The starting design is a 124-residue nanobody (VHH) against a YdeI/OmpD-associated family protein from a Candidatus Woesearchaeota archaeon. All structures and outcomes here are computed predictions, and none is an experimental measurement.

Target sequence, possibly one domain of the protein: MVTKDEAKRYLCDAAPEQCFWINNGPILKNIEELANALPGMAEDTFRHHVNNEKNDFSSWVRDVIGDQKLANELASSKNRDSALKKIRNRLNSLKKKAG

Starting binder: QVQLVESGGGLVQAGGSLRLSCAASRRISSINVMAWFRQAPGKEREFVAKIITSGDYTTYGDSVKGRFTISRDKGKNTVYLQMDSLKPEDTAVYYCAASLRPYGPITVKNVDYWGQGTQVTVSS

Residues are numbered sequentially along each chain, without an antibody numbering scheme. CDR3 makes most of the contacts. Binder Y103 lies against target F20, S59, W60 and V64 and hydrogen-bonds to D63, while binder P102 and G104 pair their backbones with those of target W21 and E17. CDR1 reaches target H48, N51 and K54, and CDR2 rests on target W21 and N23. Each mutant is compared with the template, meaning the best design so far.

## Mutant 1: positions 100, 102 and 103

The CDR3 swaps L100→N, P102→A and Y103→W together are predicted to boost binding. W103 gives up the tyrosine's hydrogen bonds to target S59 and D63, but keeps the contacts with F20, S59, W60 and V64 and extends to Q18. A larger ring plausibly suits this mostly nonpolar patch. A102 leaves target H49 but stays paired with the W21 backbone, and N100 loses the backbone hydrogen bond to target K54.

Elsewhere, binder V33 meets target W21, and binder S54 bonds to the backbone of target G25 and P26. No swap can be credited alone, and all three enter the template.

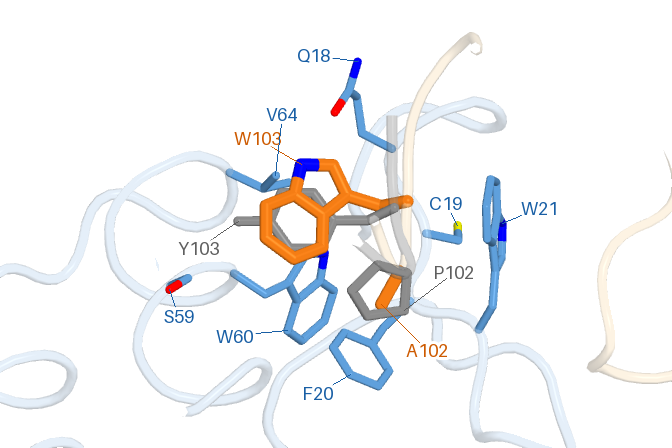
Y103→W and P102→A near target F20, W21, W60 and V64, with old side chains gray, new ones orange and target residues blue. Each close-up shows one of several predicted models, with close polar atoms joined by dashes; the text goes by what most predictions agree on, which may be fewer bonds.

## Mutant 2: position 104

With G104→N in CDR3, computed binding goes down. The backbone hydrogen bond to target E17 survives, but the new side chain adds no contact, and binder S54 loses its bond to target P26. Glycine may allow a backbone shape or close approach that asparagine hinders. The template keeps G104.

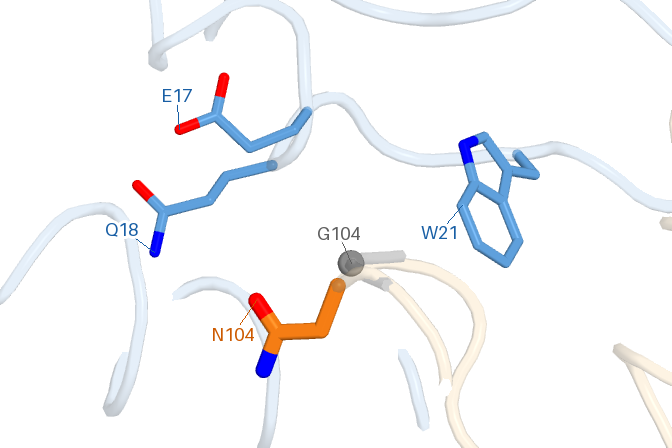
G104→N beside target E17, Q18 and W21.

## Mutant 3: position 30

S30→P in CDR1 is predicted to boost binding. The serine's backbone bond to target K54 gives way to a proline ring lying against target H48. Binder S29 and N32 lose their hydrogen bonds to H48, and binder S54 loses its bond to target P26. In exchange, binder I31 and N32 bond to target N23, and N32 also to the W21 backbone. The gain may come from this reseating of CDR1 along the target's strand. P30 is carried forward.

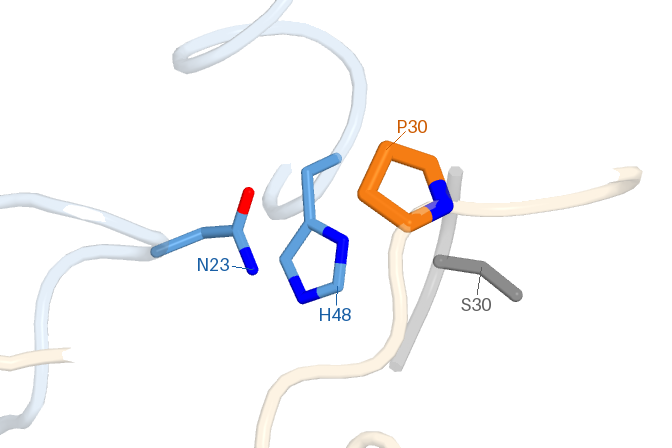
S30→P near target N23 and H48, with the old binder overlaid on the new pose.

## Mutant 4: position 55

Computed binding goes down sharply with G55→N in CDR2. The glycine only grazes target G25, and the asparagine only grazes I27. The losses lie elsewhere: binder N32 gives up its bond to the target W21 backbone and its packing against N23, and binder T53 no longer bonds to target N24. In this template, the swap seems to unsettle the neighboring contacts, and it is dropped.

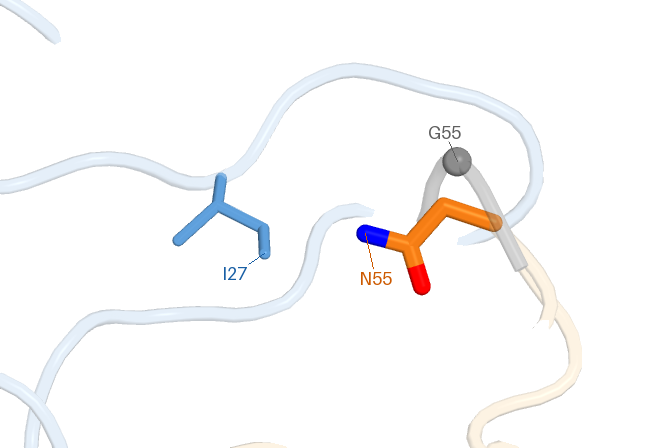
G55→N next to target I27.

## Mutant 5: positions 29, 30 and 52

Combining S29→K and P30→S in CDR1 with I52→V in CDR2 makes computed binding go up. Binder position 29 has no lasting contact before or after, and the restored S30 only brushes target H48. The shorter V52 keeps target W21 but lets go of I27. Binder Y57 now lies against W21 and hydrogen-bonds to target E17, perhaps because valine leaves it room. The swaps' separate effects are unknown, and all three join the template.

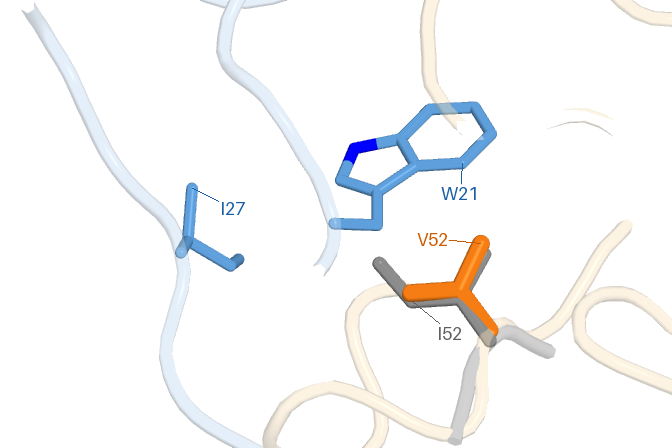
I52→V beside target W21 and I27.

## Mutant 6: positions 53, 54 and 57

T53→A, S54→A and Y57→F, all in CDR2, are predicted to diminish binding. Each removes a hydroxyl, and with it a hydrogen bond: binder T53 to the target N24 backbone, S54 to the I22 backbone, and Y57 to E17. A54 still sits against target W21 and I27, but A53 and F57 make only glancing contact. Binder N32 and N100 also lose bonds to target W21 and K54, respectively, though N32 gains one to H48. The exposed strand edge probably favors polar partners, and the template stays as it is.

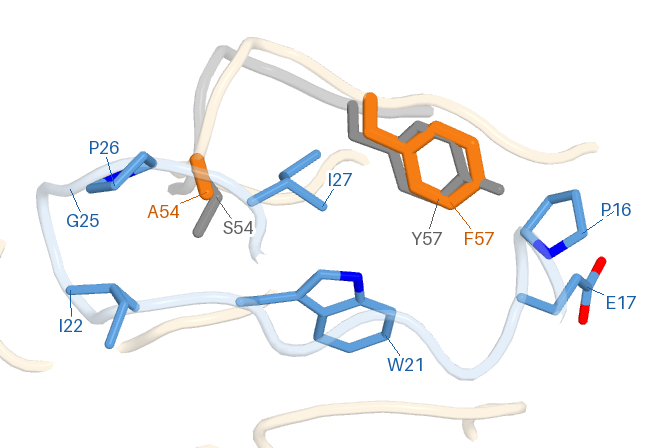
S54→A and Y57→F near target E17, W21, I22 and I27.

## Mutant 7: positions 30, 52 and 59

Computed binding goes down when S30→K in CDR1 is combined with V52→H and T59→R in CDR2. Binder R59 turns a faint contact with target E17 into a salt bridge, while K30 stays at the fringe of target H48. H52 still meets target W21, but binder V33 loses W21 and binder S54 loses target I27. The bulkier histidine may crowd these neighbors, although the mutant does not isolate it. None of the swaps is kept.

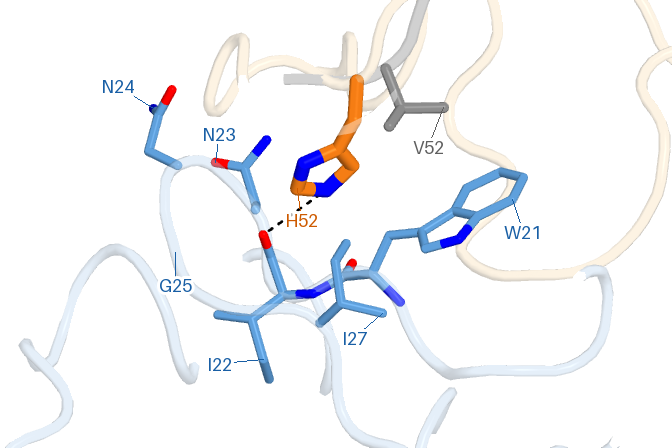
V52→H near target W21, N23 and I27.

## Mutant 8: position 103

On its own, W103→F is predicted to diminish binding. Phenylalanine covers target F20, S59, W60 and V64 but no longer reaches Q18 or D56. Over in CDR2, binder T53 loses its hold on target N24. The patch appears to reward the full breadth of the indole ring, so W103 stays.

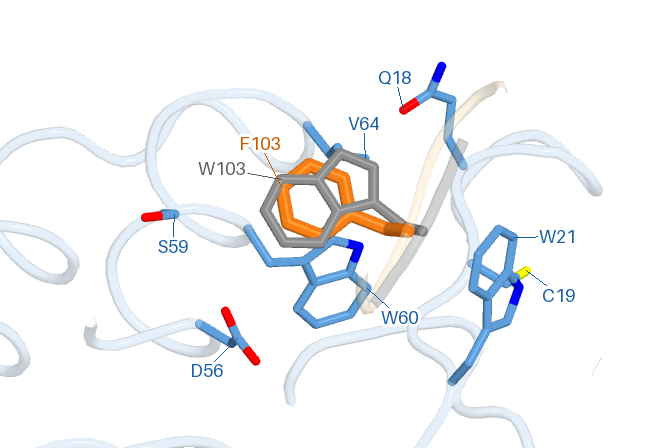
W103→F among target Q18, D56, S59, W60 and V64.

## Mutant 9: position 104

G104→Y makes computed binding go down steeply. The glycine pairs with the target E17 backbone, whereas the mutant cannot be placed reliably, so its contacts are unknown. Taken with the asparagine result, this suggests there is little tolerance for a side chain here. G104 remains.

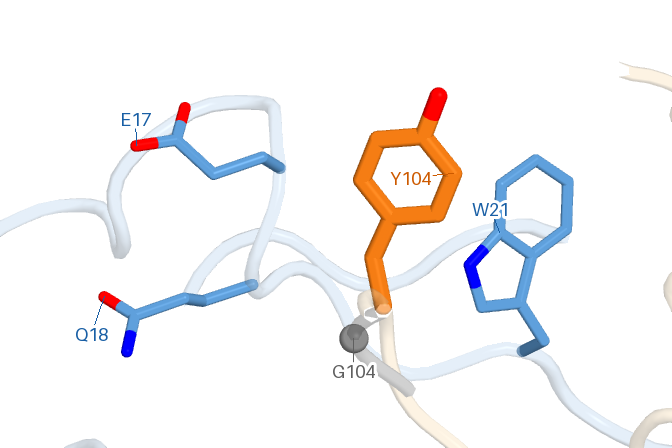
G104→Y by target E17, Q18 and W21.

## Mutant 10: position 55

G55→N, now on the template carrying K29, S30 and V52, is predicted to boost binding. Where glycine grazes target G25, asparagine lightly touches G25, P26 and I27. Binder T53 gains a hydrogen bond to target N23. Binder K50 loses its salt bridge to target E17, and Y57 loses both E17 and W21.

These contacts do not clearly explain the gain. The contrast with mutant 4 suggests that the swap's effect depends on how the surrounding loops sit. N55 enters the template.

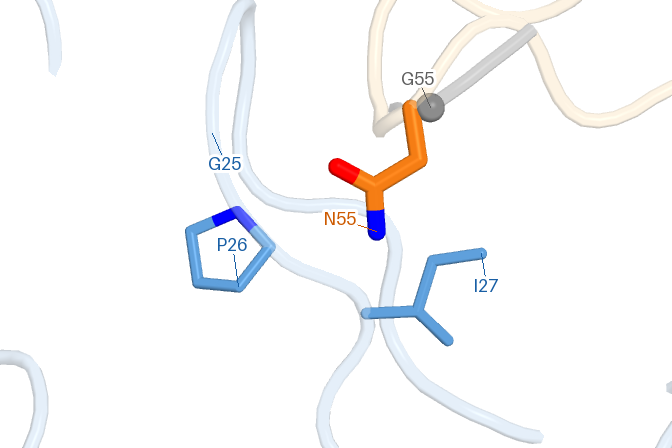
G55→N alongside target G25, P26 and I27.

## Mutant 11: positions 100, 102 and 103

With N100→D, A102→S and W103→Y in CDR3, computed binding goes down a long way. All three add polar contacts. D100 trades packing on target H48 and a backbone bond to K54 for a salt bridge with K54. S102 bonds to target H49 and D56, and Y103 bonds to S59 and D63 while losing Q18 and D56.

CDR1 shifts too: binder S30, I31 and N32 lose their bonds to target H48, N23 and W21, respectively, and N32 bonds to H48 instead. The new polar contacts may not repay that shift and the cost of shedding water. The swaps are discarded.

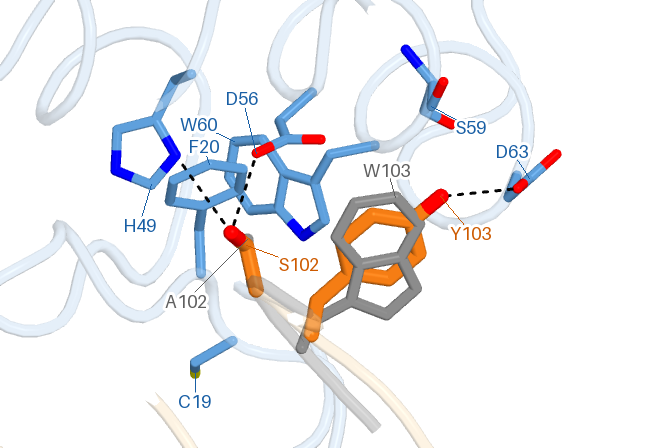
W103→Y and A102→S near target F20, H49, D56, S59, W60 and D63.

## Mutant 12: position 50

K50→W in CDR2 is predicted to diminish binding greatly. Both side chains lie against target W21, and binder I106 now touches it as well. However, CDR1 exchanges the same hydrogen bonds as in mutant 11. Changing the packing around W21 seems to pull CDR1 away from the strand. The template keeps K50.

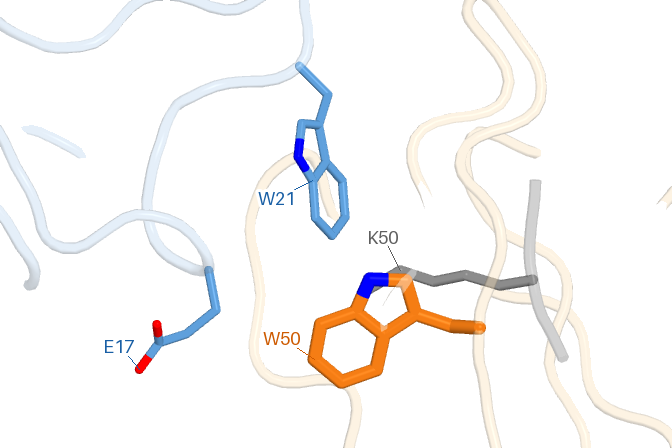
K50→W beside target E17 and W21.

## Mutant 13: position 30

Computed binding goes down markedly with S30→I. Nonpolar packing replaces the serine's hydrogen bond to target H48. Binder N55 settles against target I27, but binder I31, N32 and T53 each lose a contact with target N23. Proline also lies against H48 in mutant 3, where the N23 bonds form, so the trouble is probably isoleucine's effect on the loop's position. S30 stays.

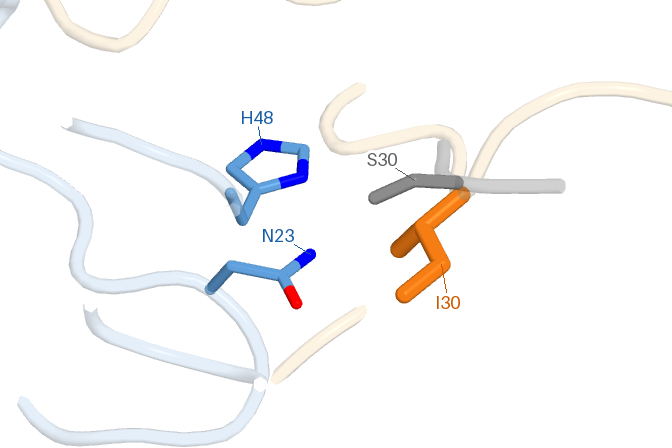
S30→I near target N23 and H48.

## Mutant 14: positions 31, 57 and 101

I31→L, Y57→R and R101→S, one in each CDR, are predicted to diminish binding severely. In the template, binder I31 bonds through its backbone to target N23, Y57 covers target I27, and R101 skims target W21. The mutant has no dependable pose, so the loss cannot be traced to a particular swap or contact. None is adopted.

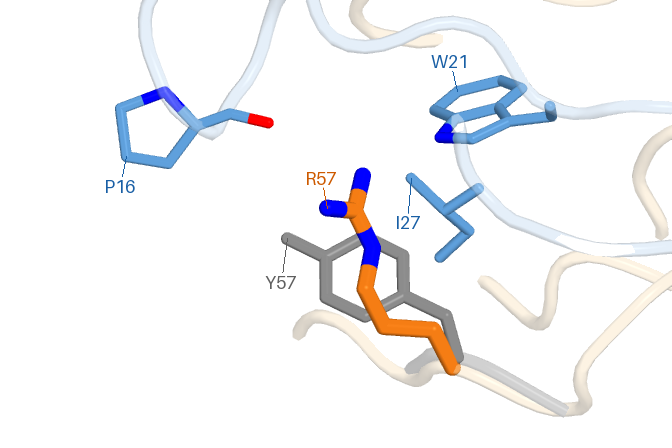
Y57→R near target P16, W21 and I27, with the mutant overlaid on the template's pose.

## Mutant 15: position 50

For K50→L, computed binding goes down substantially. Leucine still contacts target W21, and binder S54 picks up target N24, but CDR1 rearranges as it does with tryptophan at this position. Since a smaller side chain has the same effect, bulk alone is an unlikely cause. Lysine's flexible shape or its charge may help hold the arrangement, and K50 is retained.

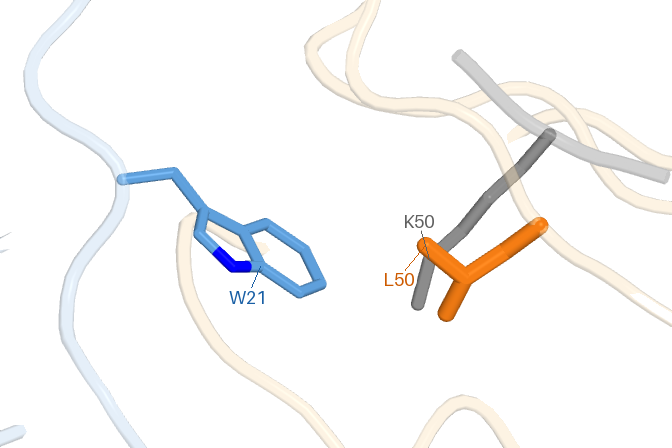
K50→L against target W21.

## Mutant 16: positions 50, 53 and 101

K50→Y and T53→N in CDR2, with R101→E in CDR3, are predicted to diminish binding heavily. They replace binder K50 and R101, both near target W21, and T53, which bonds to target N23 and N24. No trustworthy pose emerges. The result fits the other swaps of K50, though the threonine change or the charge reversal could also contribute. The template is unchanged.

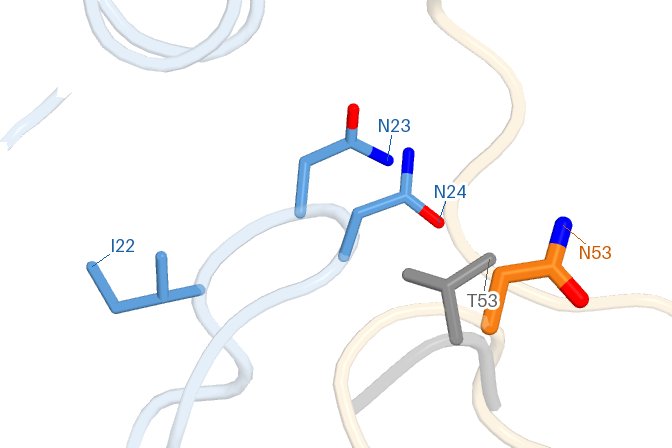
T53→N near target I22, N23 and N24, with the mutant overlaid on the template's pose.

## Mutant 17: positions 53, 54 and 103

Computed binding goes far down with T53→L and S54→M in CDR2 plus W103→N in CDR3. The first two remove the hydroxyls that bond to target I22, N23 and N24. The third leaves a small polar group in place of the ring covering target F20, W60 and V64. The mutant's placement is too uncertain to read, but weakening both regions at once is a plausible cause. These swaps are not kept.

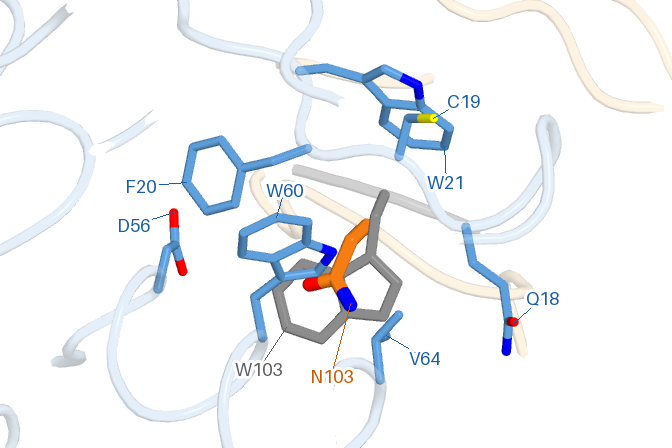
W103→N among target Q18, F20, D56, W60 and V64.

## What the target favors

The best design is mutant 10, which differs from the start by S29→K, I52→V, G55→N, L100→N, P102→A and Y103→W. Its predicted binding is far better than the start's, and its interface is modelled with confidence.

Final binder: QVQLVESGGGLVQAGGSLRLSCAASRRIKSINVMAWFRQAPGKEREFVAKIVTSNDYTTYGDSVKGRFTISRDKGKNTVYLQMDSLKPEDTAVYYCAASNRAWGPITVKNVDYWGQGTQVTVSS

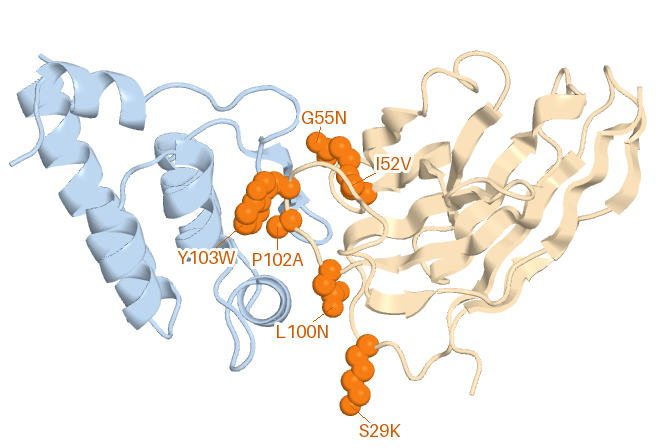
The final complex, with the target pale blue, the binder pale orange and side chains that differ from the start as orange spheres.

The predictions favor a broad aromatic ring at binder position 103, ideally tryptophan, over target F20, W60 and V64. Beside it, A102 and G104 pair with the target backbone at W21 and E17, and N100 contacts target H48 and K54. Target W21 is best surrounded by binder V33, V52 and K50, with Y57 on nearby target I27.

Along target W21 to N24, the predictions favor small polar side chains at binder N32, T53 and S54, supported by the I31 backbone. Serine or proline can serve at binder position 30, facing target H48, while N55 helps only in the right surroundings.

The changes to avoid are a side chain at binder 104, a smaller ring at 103, a hydrophobic replacement for K50, isoleucine at 30, and stripping the CDR2 hydroxyls together. Extra salt bridges do not ensure better predicted binding, and mutants that pull CDR1 off target W21 and N23 fare poorly.